# Reading a nanobody interface on phage tail protein E

The surface this nanobody covers on its target, phage tail protein E from Pasteurellaceae, is mostly helical, with a stretch of loop and a mix of hydrophobic, polar and charged side chains.

Target sequence: MSDVIVALYFPIQDGEGKTITELKIRRPKAKDIRKMKGSTDIEQSISLLSIVTGLVPEDLDELDIADFKRAAEVVEKMQKGKLN

Starting nanobody (VHH): EVQLVESGGGLVQPGGSLRLSCAASGFDFSLYPMSWVRQAPGKGLEWIGRINIRGDTTYNPSLKSLVTISRDNSKNTLYLQMNSLRAEDTATYYCARVLLLGVLPDPGSLSSMDYWGQGTTVTVSS

Folding the sequences together gives this model.
């Protein structure tokens, strides 16, 4: 397994004032999906990104939508594998 | 092995209603969003709608007044209710398993659908 780095076009600040310039995204596991919160697609996307990046949802809420989309696409691609 | 089996198709008169079912097996149905897609004879694939793992639905705007998607995770079954059917609704209807986070910005993206059923045919004719 390898993590994927997504460099942010628009860096964000964490709760300690540190600048976050990239997301490190690990592959999601079934247990991550079971822990995912939210009823809408956007809420679920933020929740899963929080789980696989280790960042709190409040920090991810500050992402530019372009960076959020790029991160979500990475997670989607990680779910693809050799299928019949 | 992942299987999706559609049923409930058939001949129906214009103005009629029909409920299609998709029986899922070989995977944890509750962990996957699901979609319905149709293909009219001689036409390309047309996305109908999607239901996420918590039951929230998104529809093709041109069809949303005619269709309702639901799921019953205890029965591993996806449903498509169609009302006020017209001749142009004649098609083969497929259910498909959807990868998570394939929603933004293109909820109808076929590339996010990794397994498809064989289809069930609906014919709307007088």
């Amino acid at each position: 397994m390898s993590d994927v780095i997504v460099a942010l076009y628009f860096p964000i600040q964490d709760g300690e004032g540190k600048t976050i310039t990239e997301l490190k995204i690990r592959r999601p596991k079934a247990k991550d999906i079971r822990k995912m919160k939210g009823s809408t697609d956007i809420e679920q996307s933020i929740s899963l990104l929080s789980i696989v990046t280790g960042l709190v949802p409040e920090d991810l809420d500050e992402l530019d939508i372009a960076d959020f989309k790029r991160a979500a696409e990475v997670v989607e691609k990680m779910q693809k594998g050799k299928l019949n | 092995e992942v299987q999706l089996v559609e049923s409930g198709g058939g001949l129906v008169q214009p103005g009629g209603s029909l409920r299609l079912s998709c029986a899922a097996s070989g995977f944890d149905f509750s962990l996957y969003p699901m979609s319905w897609v149709r293909q009219a004879p001689g036409k390309g694939l047309e996305w109908i709608g999607r239901i996420n793992i918590r039951g929230d639905t998104t529809y093709n705007p041109s069809l949303k007044s005619l269709v309702t998607i639901s799921r019953d995770n205890s029965k591993n079954t996806l449903y498509l209710q169609m009302n006020s059917l017209r001749a142009e609704d004649t098609a083969t209807y497929y259910c498909a398993r959807v990868l998570l986070l394939g929603v933004l910005p293109d909820p109808g993206s076929l590339s996010s659908m990794d397994y498809w059923g064989q289809g069930t045919t609906v014919t709307v004719s007088s």

All structures and binding changes here are computed predictions, not observations. Numbering runs sequentially along each chain and follows no antibody scheme. Each step makes replacements in the binder and compares the variant with the running best, initially the starting design.

## Step 1

Binder Leu31 (CDR1) and Leu100 (CDR3) rest against target Ile33. The Leu100 backbone hydrogen-bonds to target Gln79, and Ser112 (CDR3) to target Glu76. Are Leu31 to Met, Leu100 to Gln and Ser112 to Arg tolerated without loss of affinity?

Result: No, predicted affinity falls, and the variant cannot be placed reliably on the target. Polar glutamine may suit Ile33 poorly, but any of the three could be responsible. The starting design stays.

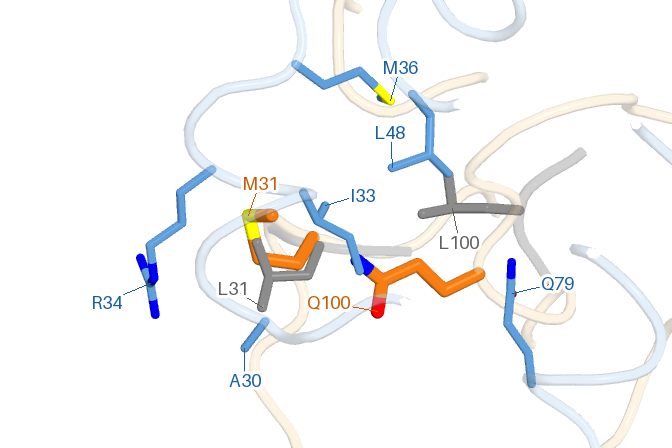
Leu100 to Gln and Leu31 to Met, laid onto the earlier pose near target Ile33 and Gln79, with old side chains gray, new ones orange and target residues blue. The close-ups each come from a single predicted structure, whose polar contacts are dashed; only those that persist from model to model count as bonds in the text.

## Step 2

In CDR3, Gly102 grazes target Glu76, the hydrogen-bond partner of binder Ser112. What do Gly102 to Phe and Ser112 to Asp do to the interaction?

Result: They are predicted to loosen it and are dropped. No dependable pose emerges. The ring may be too bulky, or the aspartate may repel Glu76.

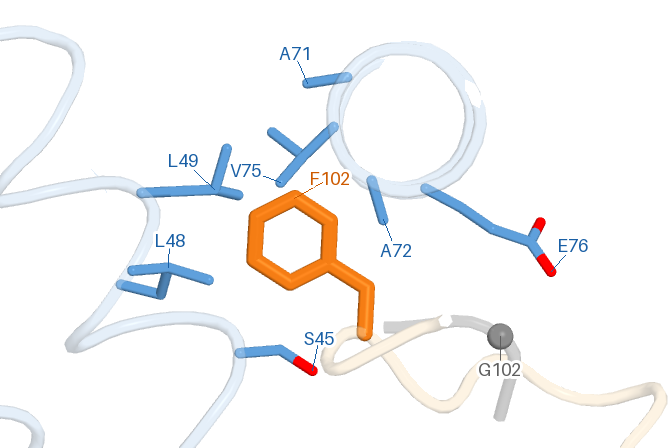
Gly102 to Phe, laid onto the earlier pose near target Ala72, Val75 and Glu76.

## Step 3

Ile53 in CDR2 lies against target Met36. What is Ile53 to Lys likely to do to binding?

Result: Likely diminish it, according to the model, so Ile53 stays. The bound arrangement is uncertain, but a charged lysine is plausibly a poor partner for hydrophobic methionine.

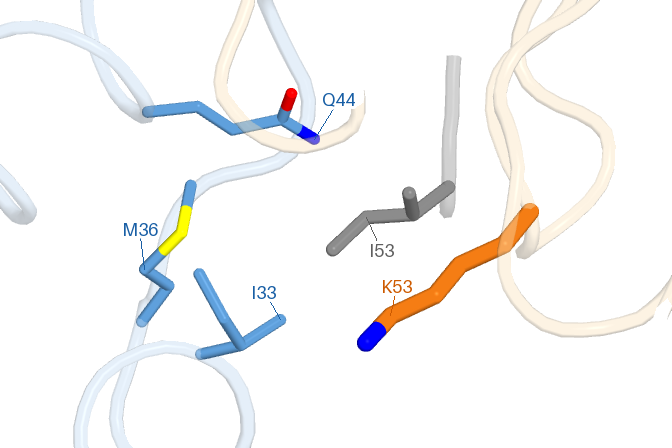
Ile53 to Lys, with target Ile33, Met36 and Gln44.

## Step 4

In CDR3, Gly102 only brushes target Glu76, and Ser111 does the same with target Lys80. Is a variant with Gly102 to Arg and Ser111 to Gln going to bind worse?

Result: Yes, it is predicted to bind worse and is set aside. Arginine could in principle pair with Glu76, but with no trustworthy pose, contacts cannot explain the result.

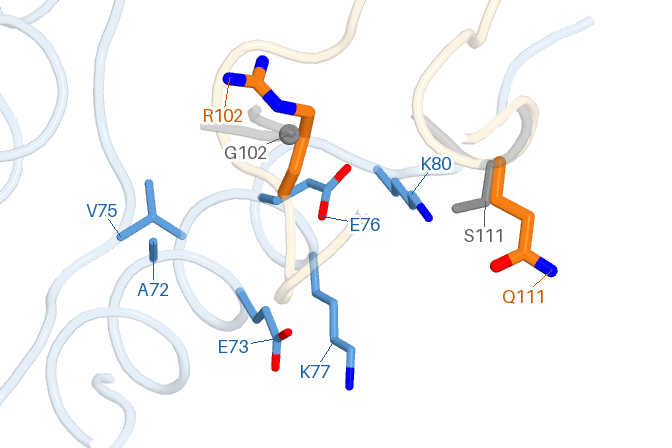
Gly102 to Arg and Ser111 to Gln, laid onto the earlier pose near target Glu76 and Lys80.

## Step 5

Leu101 in CDR3 nestles among target Ser45, Leu48, Ala72 and Val75, while binder Val103 meets target Asp41. Are Leu101 to Tyr and Val103 to Asn tolerated without loss of affinity?

Result: No, computed affinity drops, and neither is kept. The model settles on no clear pose. Tyrosine may be too large and polar for the leucine's niche, though its effect is not isolated.

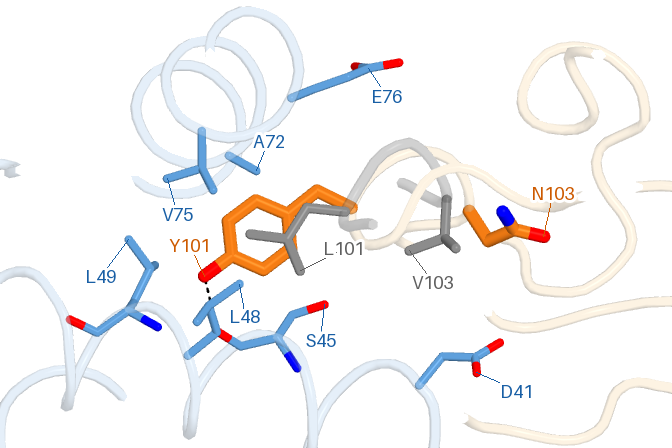
Leu101 to Tyr and Val103 to Asn, with target Asp41, Leu48 and Val75.

## Step 6

In CDR2, Ile53 contacts target Met36, and Asp56 skims target Ser39, Thr40 and Asp41. Leu104 in CDR3 leans on target Ile42 and Phe68. What do Ile53 to Trp, Asp56 to Leu and Leu104 to Tyr do to the interaction?

Result: They loosen the modelled interaction and leave the pose in doubt. Two large aromatics may crowd the interface. The running best is unchanged.

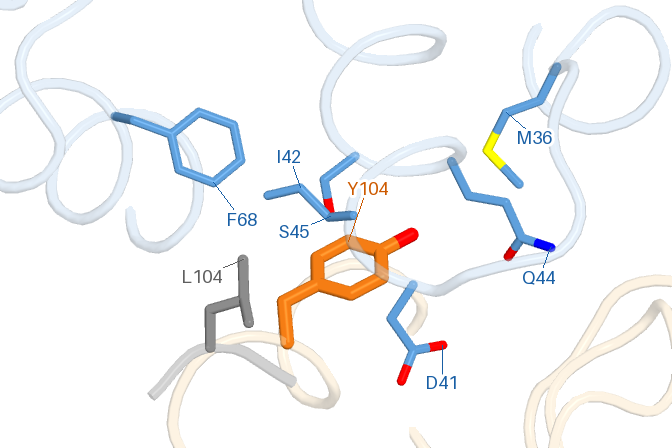
Leu104 to Tyr, laid onto the earlier pose near target Ile42 and Phe68.

## Step 7

Leu31 in CDR1 touches target Ile33. What is Leu31 to Asn likely to do to binding?

Result: The prediction is weaker binding, so Leu31 remains. No reliable complex is available, but the two side chains are similar in size, which suggests that hydrophobic character matters here.

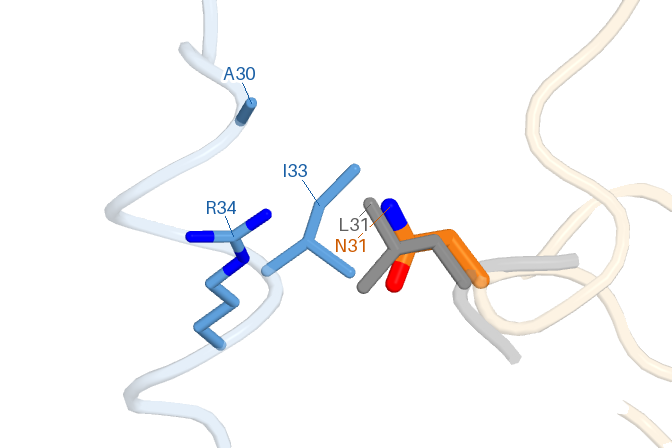
Leu31 to Asn, with target Ala30, Ile33 and Arg34.

## Step 8

Binder Gly102 is just within reach of target Glu76, and Leu104 sits on target Ile42 and Phe68. Is a variant with Gly102 to Pro and Leu104 to Asn going to bind worse?

Result: Yes, worse binding is expected, and both are discarded. The placement is unresolved. Proline may distort CDR3, or asparagine may give up useful hydrophobic contact.

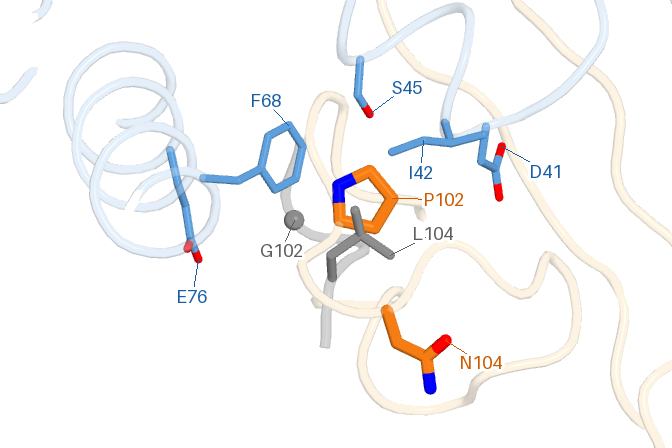
Leu104 to Asn and Gly102 to Pro, with target Ile42, Phe68 and Glu76.

## Step 9

Pro105 in CDR3 lies against target Lys69. Is Pro105 to Phe tolerated without loss of affinity?

Result: Yes, and predicted affinity even improves. Phe105 keeps the Lys69 contact and adds target Phe68, probably burying more hydrophobic surface than proline can. This variant becomes the running best.

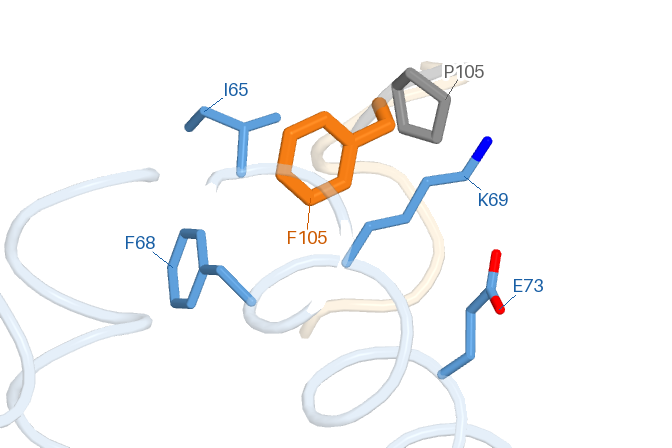
Pro105 to Phe, with target Ile65, Phe68 and Lys69.

## Step 10

In the running best, Arg50 of CDR2 forms a salt bridge with target Asp41. What does Arg50 to Val do to the interaction?

Result: It greatly loosens the predicted interaction, and no convincing pose remains. Short, neutral valine cannot make the salt bridge, which is the likely cause. Arg50 stays.

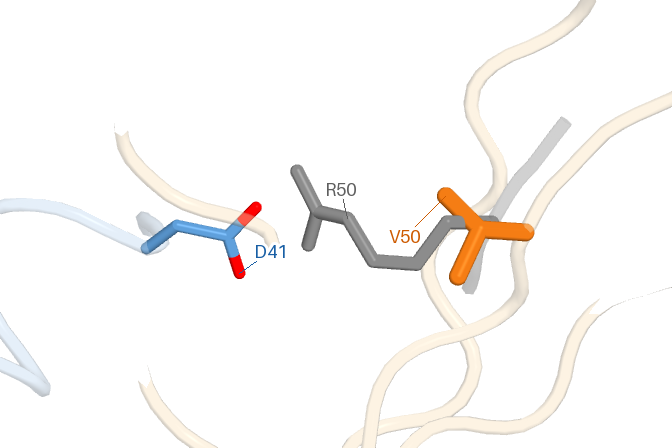
Arg50 to Val, with target Asp41.

## Step 11

Binder Val103 now has no consistent target contact, while Leu104 touches target Asp41, Ile42 and Phe68. What are Val103 to Gly and Leu104 to Ile likely to do to binding?

Result: Likely enhance it, by the model's estimate, and both join the running best. Gly103 grazes target Glu76, and Ile104 meets target Phe68 and Ala72. Binder Asp56, Leu101 and Phe105 gain contacts with target Ser39, Leu49 and Ile42, respectively. Binder Arg54 leaves Ser39, and Ser111 loses a backbone hydrogen bond to target Lys80. Flexible glycine may let CDR3 settle better, though the replacements are tested together.

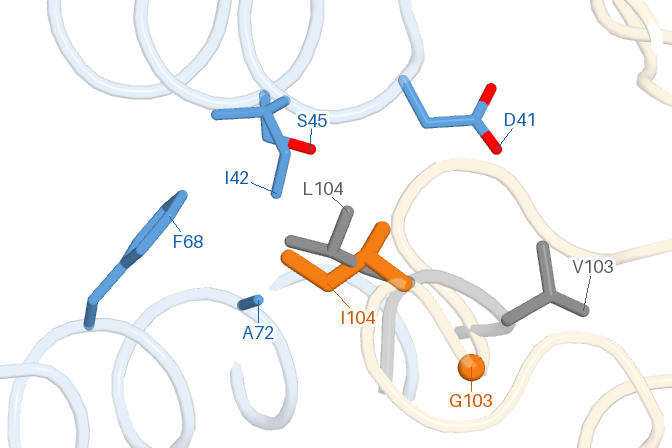
Leu104 to Ile and Val103 to Gly, with target Ile42, Phe68 and Ala72.

## Step 12

Binder Ile104 rests on target Phe68 and Ala72. Is the Ile104 to Asn variant going to bind worse?

Result: Yes, it is computed to bind worse, so Ile104 stays. Asn104 lies against target Asp41 and hydrogen-bonds to its backbone and to target Ser45. Binder Ser111 regains its bond to target Lys80, but Leu101 loses target Leu49. The new hydrogen bonds apparently do not repay the lost hydrophobic packing.

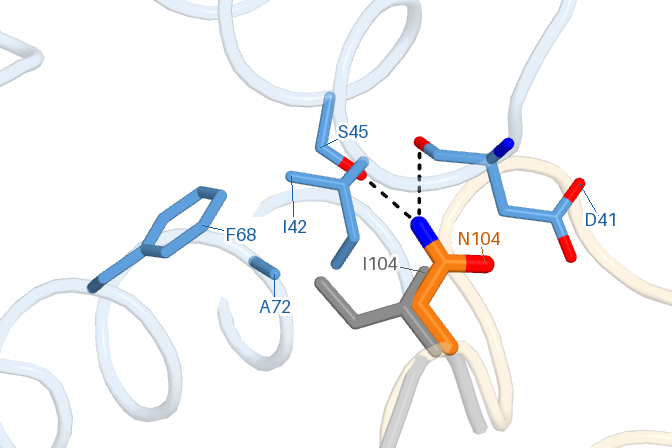
Ile104 to Asn, with target Asp41, Ser45 and Phe68.

## Step 13

In CDR2, Asn52 hydrogen-bonds to target Asp41 and the backbone of target Ser39, and Arg54 to the backbone of target Met36. Are Asn52 to Met and Arg54 to Asn tolerated without loss of affinity?

Result: No, predicted affinity falls sharply, and the pair is dropped. Met52 merely rests against Asp41, while Asn54 bonds to the backbone of target Gly38. Losing the Asn52 hydrogen bonds is a plausible cost, but both replacements may contribute.

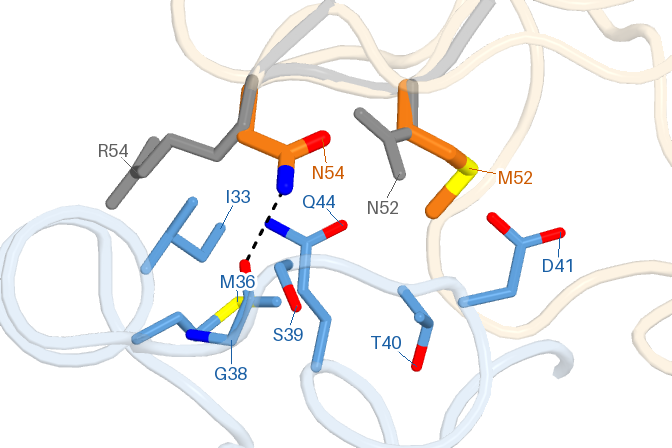
Arg54 to Asn and Asn52 to Met, with target Met36, Gly38, Ser39 and Asp41.

## Step 14

Ser111 in CDR3 makes only glancing contact with target Glu76 and Lys80. What does Ser111 to Asp do to the interaction?

Result: Nothing notable; the modelled interaction holds. Asp111 hydrogen-bonds to Lys80 through its backbone, as serine can, so the side chain probably adds little. The running best keeps Ser111.

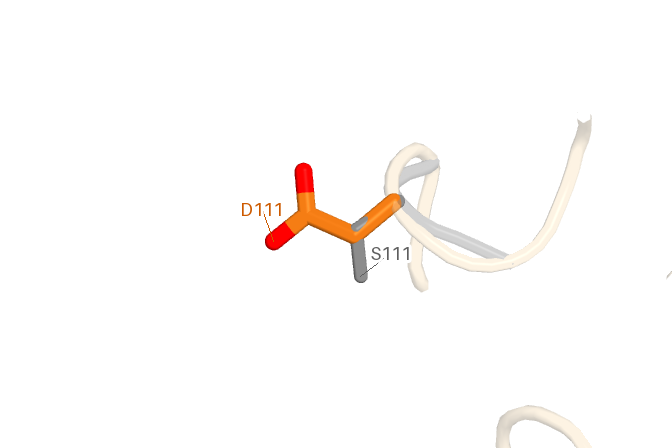
Ser111 to Asp, with no target residue close enough to be drawn.

## Step 15

In CDR2, Arg54 bonds to the backbone of target Met36, and Thr58 brushes target Asp41. What are Arg54 to His and Thr58 to Ile likely to do to binding?

Result: They are expected to diminish it greatly, and neither is kept. On the target, His54 touches Ser39 and hydrogen-bonds to Gln44 and the Gly38 backbone, while Ile58 finds no lasting partner. Binder Ile53 loses Met36 and Ile104 loses target Phe68, suggesting a shift that costs hydrophobic contact in both loops.

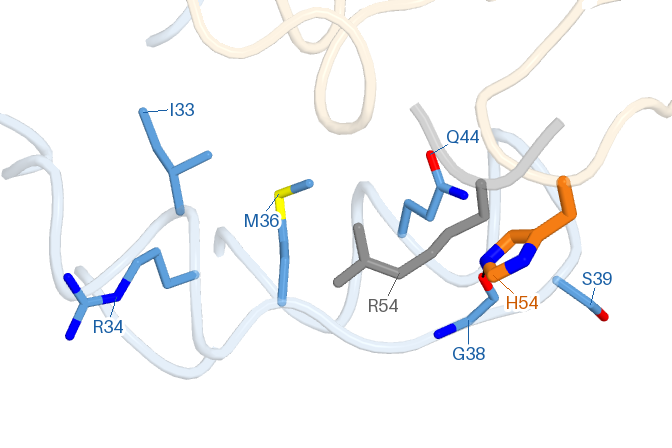
Arg54 to His, with target Met36, Gly38, Ser39 and Gln44.

## Step 16

Binder Arg54 bonds to the target's Met36 backbone, Ile104 contacts target Phe68 and Ala72, and Ser111 skims target Glu76 and Lys80. Is a variant with Arg54 to Asn, Ile104 to Val and Ser111 to Asp going to bind worse?

Result: Yes, predicted binding is worse, and the running best stands. Asn54 bonds to the target's Gly38 backbone, Val104 meets target Ile42, and the Asp111 backbone bonds to Lys80. Binder Ile53 again loses Met36, perhaps disturbed by the neighboring Asn54.

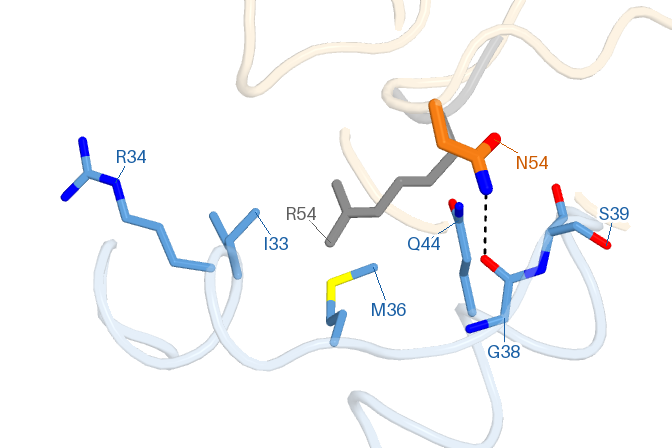
Arg54 to Asn, with target Met36 and Gly38.

## Step 17

Binder Ile53 touches target Met36, Phe105 now spans target Ile42, Ile65, Phe68 and Lys69, and Ser112 bonds to target Glu76. Are Ile53 to Met, Phe105 to Gln and Ser112 to Glu tolerated without loss of affinity?

Result: No, the computed loss is large, with no credible pose, and all three are dropped. Removing the ring and placing an acid near Glu76 are both suspects, but their effects cannot be separated.

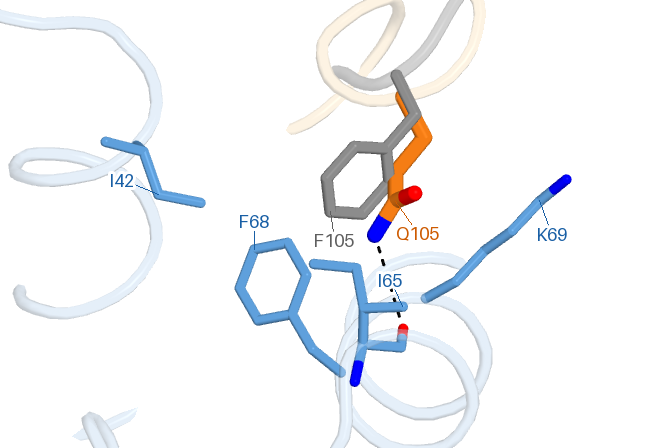
Phe105 to Gln, with target Ile42, Ile65, Phe68 and Lys69.

## Step 18

Binder Ile104 sits against target Phe68 and Ala72. What does Ile104 to Val alone do to the interaction?

Result: Nothing notable is predicted, and Ile104 stays. Val104 contacts target Ile42 instead, apparently an even hydrophobic trade, and the binder's Ser111 backbone bonds to target Lys80. Since Val104 and Asp111 are each about neutral alone, Asn54 is the likeliest cause of the loss in step 16.

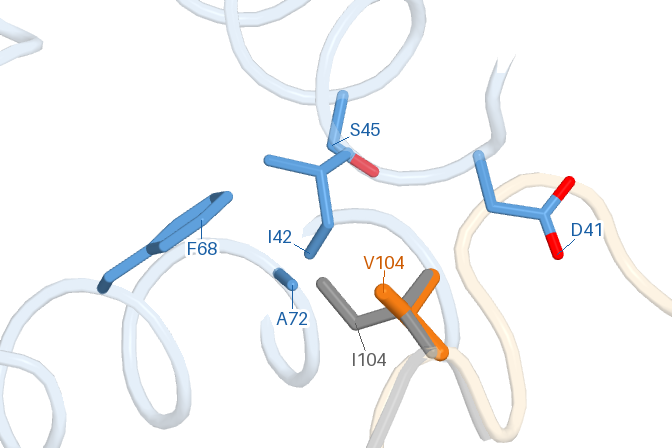
Ile104 to Val, with target Ile42, Phe68 and Ala72.

## Step 19

Binder Arg54 bonds to the target's Met36 backbone, Asp56 lies on target Ser39 and Thr40, and Ile104 on target Phe68 and Ala72. What are Arg54 to Ser, Asp56 to Gly and Ile104 to Leu likely to do to binding?

Result: They are predicted to enhance it, giving a new running best. Ser54 hydrogen-bonds to the target's Gly38 backbone and Gln44, and binder Asn52 also gains a bond to Gln44. Gly56 just grazes Ser39, while Leu104 reaches target Asp41, Ile42, Ser45 and Phe68. His54 makes similar hydrogen bonds in a far poorer variant, so those alone do not explain the gain. Smaller CDR2 side chains may fit more closely, or leucine may fill its site better.

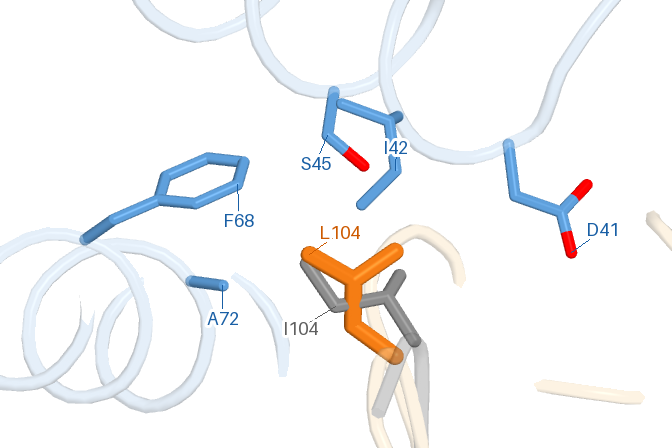
Ile104 to Leu, with target Asp41, Ile42, Ser45 and Phe68.

## The best design and what the target favors

The step 19 variant is the best overall. It differs from the start by Arg54 to Ser, Asp56 to Gly, Val103 to Gly and Pro105 to Phe, with position 104 back at leucine. It is predicted to bind far better than the start, and confidence in its modelled interface is moderate.

Final sequence: EVQLVESGGGLVQPGGSLRLSCAASGFDFSLYPMSWVRQAPGKGLEWIGRINISGGTTYNPSLKSLVTISRDNSKNTLYLQMNSLRAEDTATYYCARVLLLGGLFDPGSLSSMDYWGQGTTVTVSS

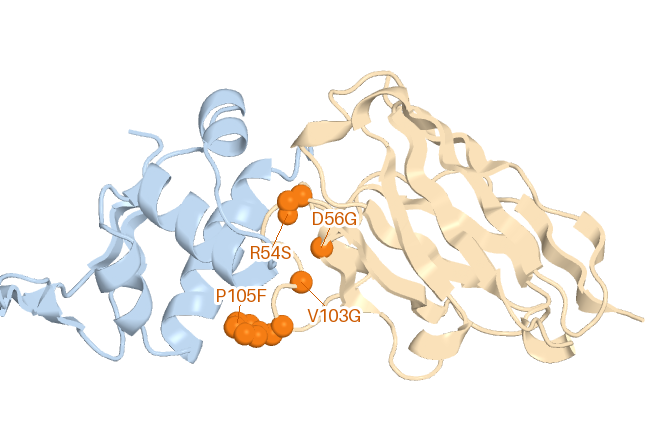
The whole final complex, with the target pale blue, the binder pale orange and side chains that differ from the start as orange spheres.

The predictions favor a hydrophobic CDR3 against the target's helices. Binder Leu101 sits among target Leu48, Leu49, Ala72 and Val75, while an aliphatic residue at 104 and phenylalanine at 105 cover the patch around target Ile42 and Phe68. Binder Leu31, Ile53 and Leu100 cover a second patch at target Ile33 and Met36, and Leu99 lies along target Glu76, Gln79 and Lys80.

In CDR2, they favor Arg50 for its salt bridge to target Asp41 and Asn52 for hydrogen bonds to target Ser39, Asp41 and Gln44. Small residues at binder positions 54, 56 and 103 also fare well, though only tested alongside other replacements. The best design retains the salt bridge from Asp28 to target Arg34 and the hydrogen bond from Ser112 to target Glu76.

The predictions argue most directly against removing Arg50 or putting polar side chains at binder positions 31, 53 and 104. On weaker evidence from combined replacements, they also discourage replacing Gly102, putting a charge at 112, or enlarging Leu101. Extra hydrogen bonds are not favored here when they come at the cost of hydrophobic packing.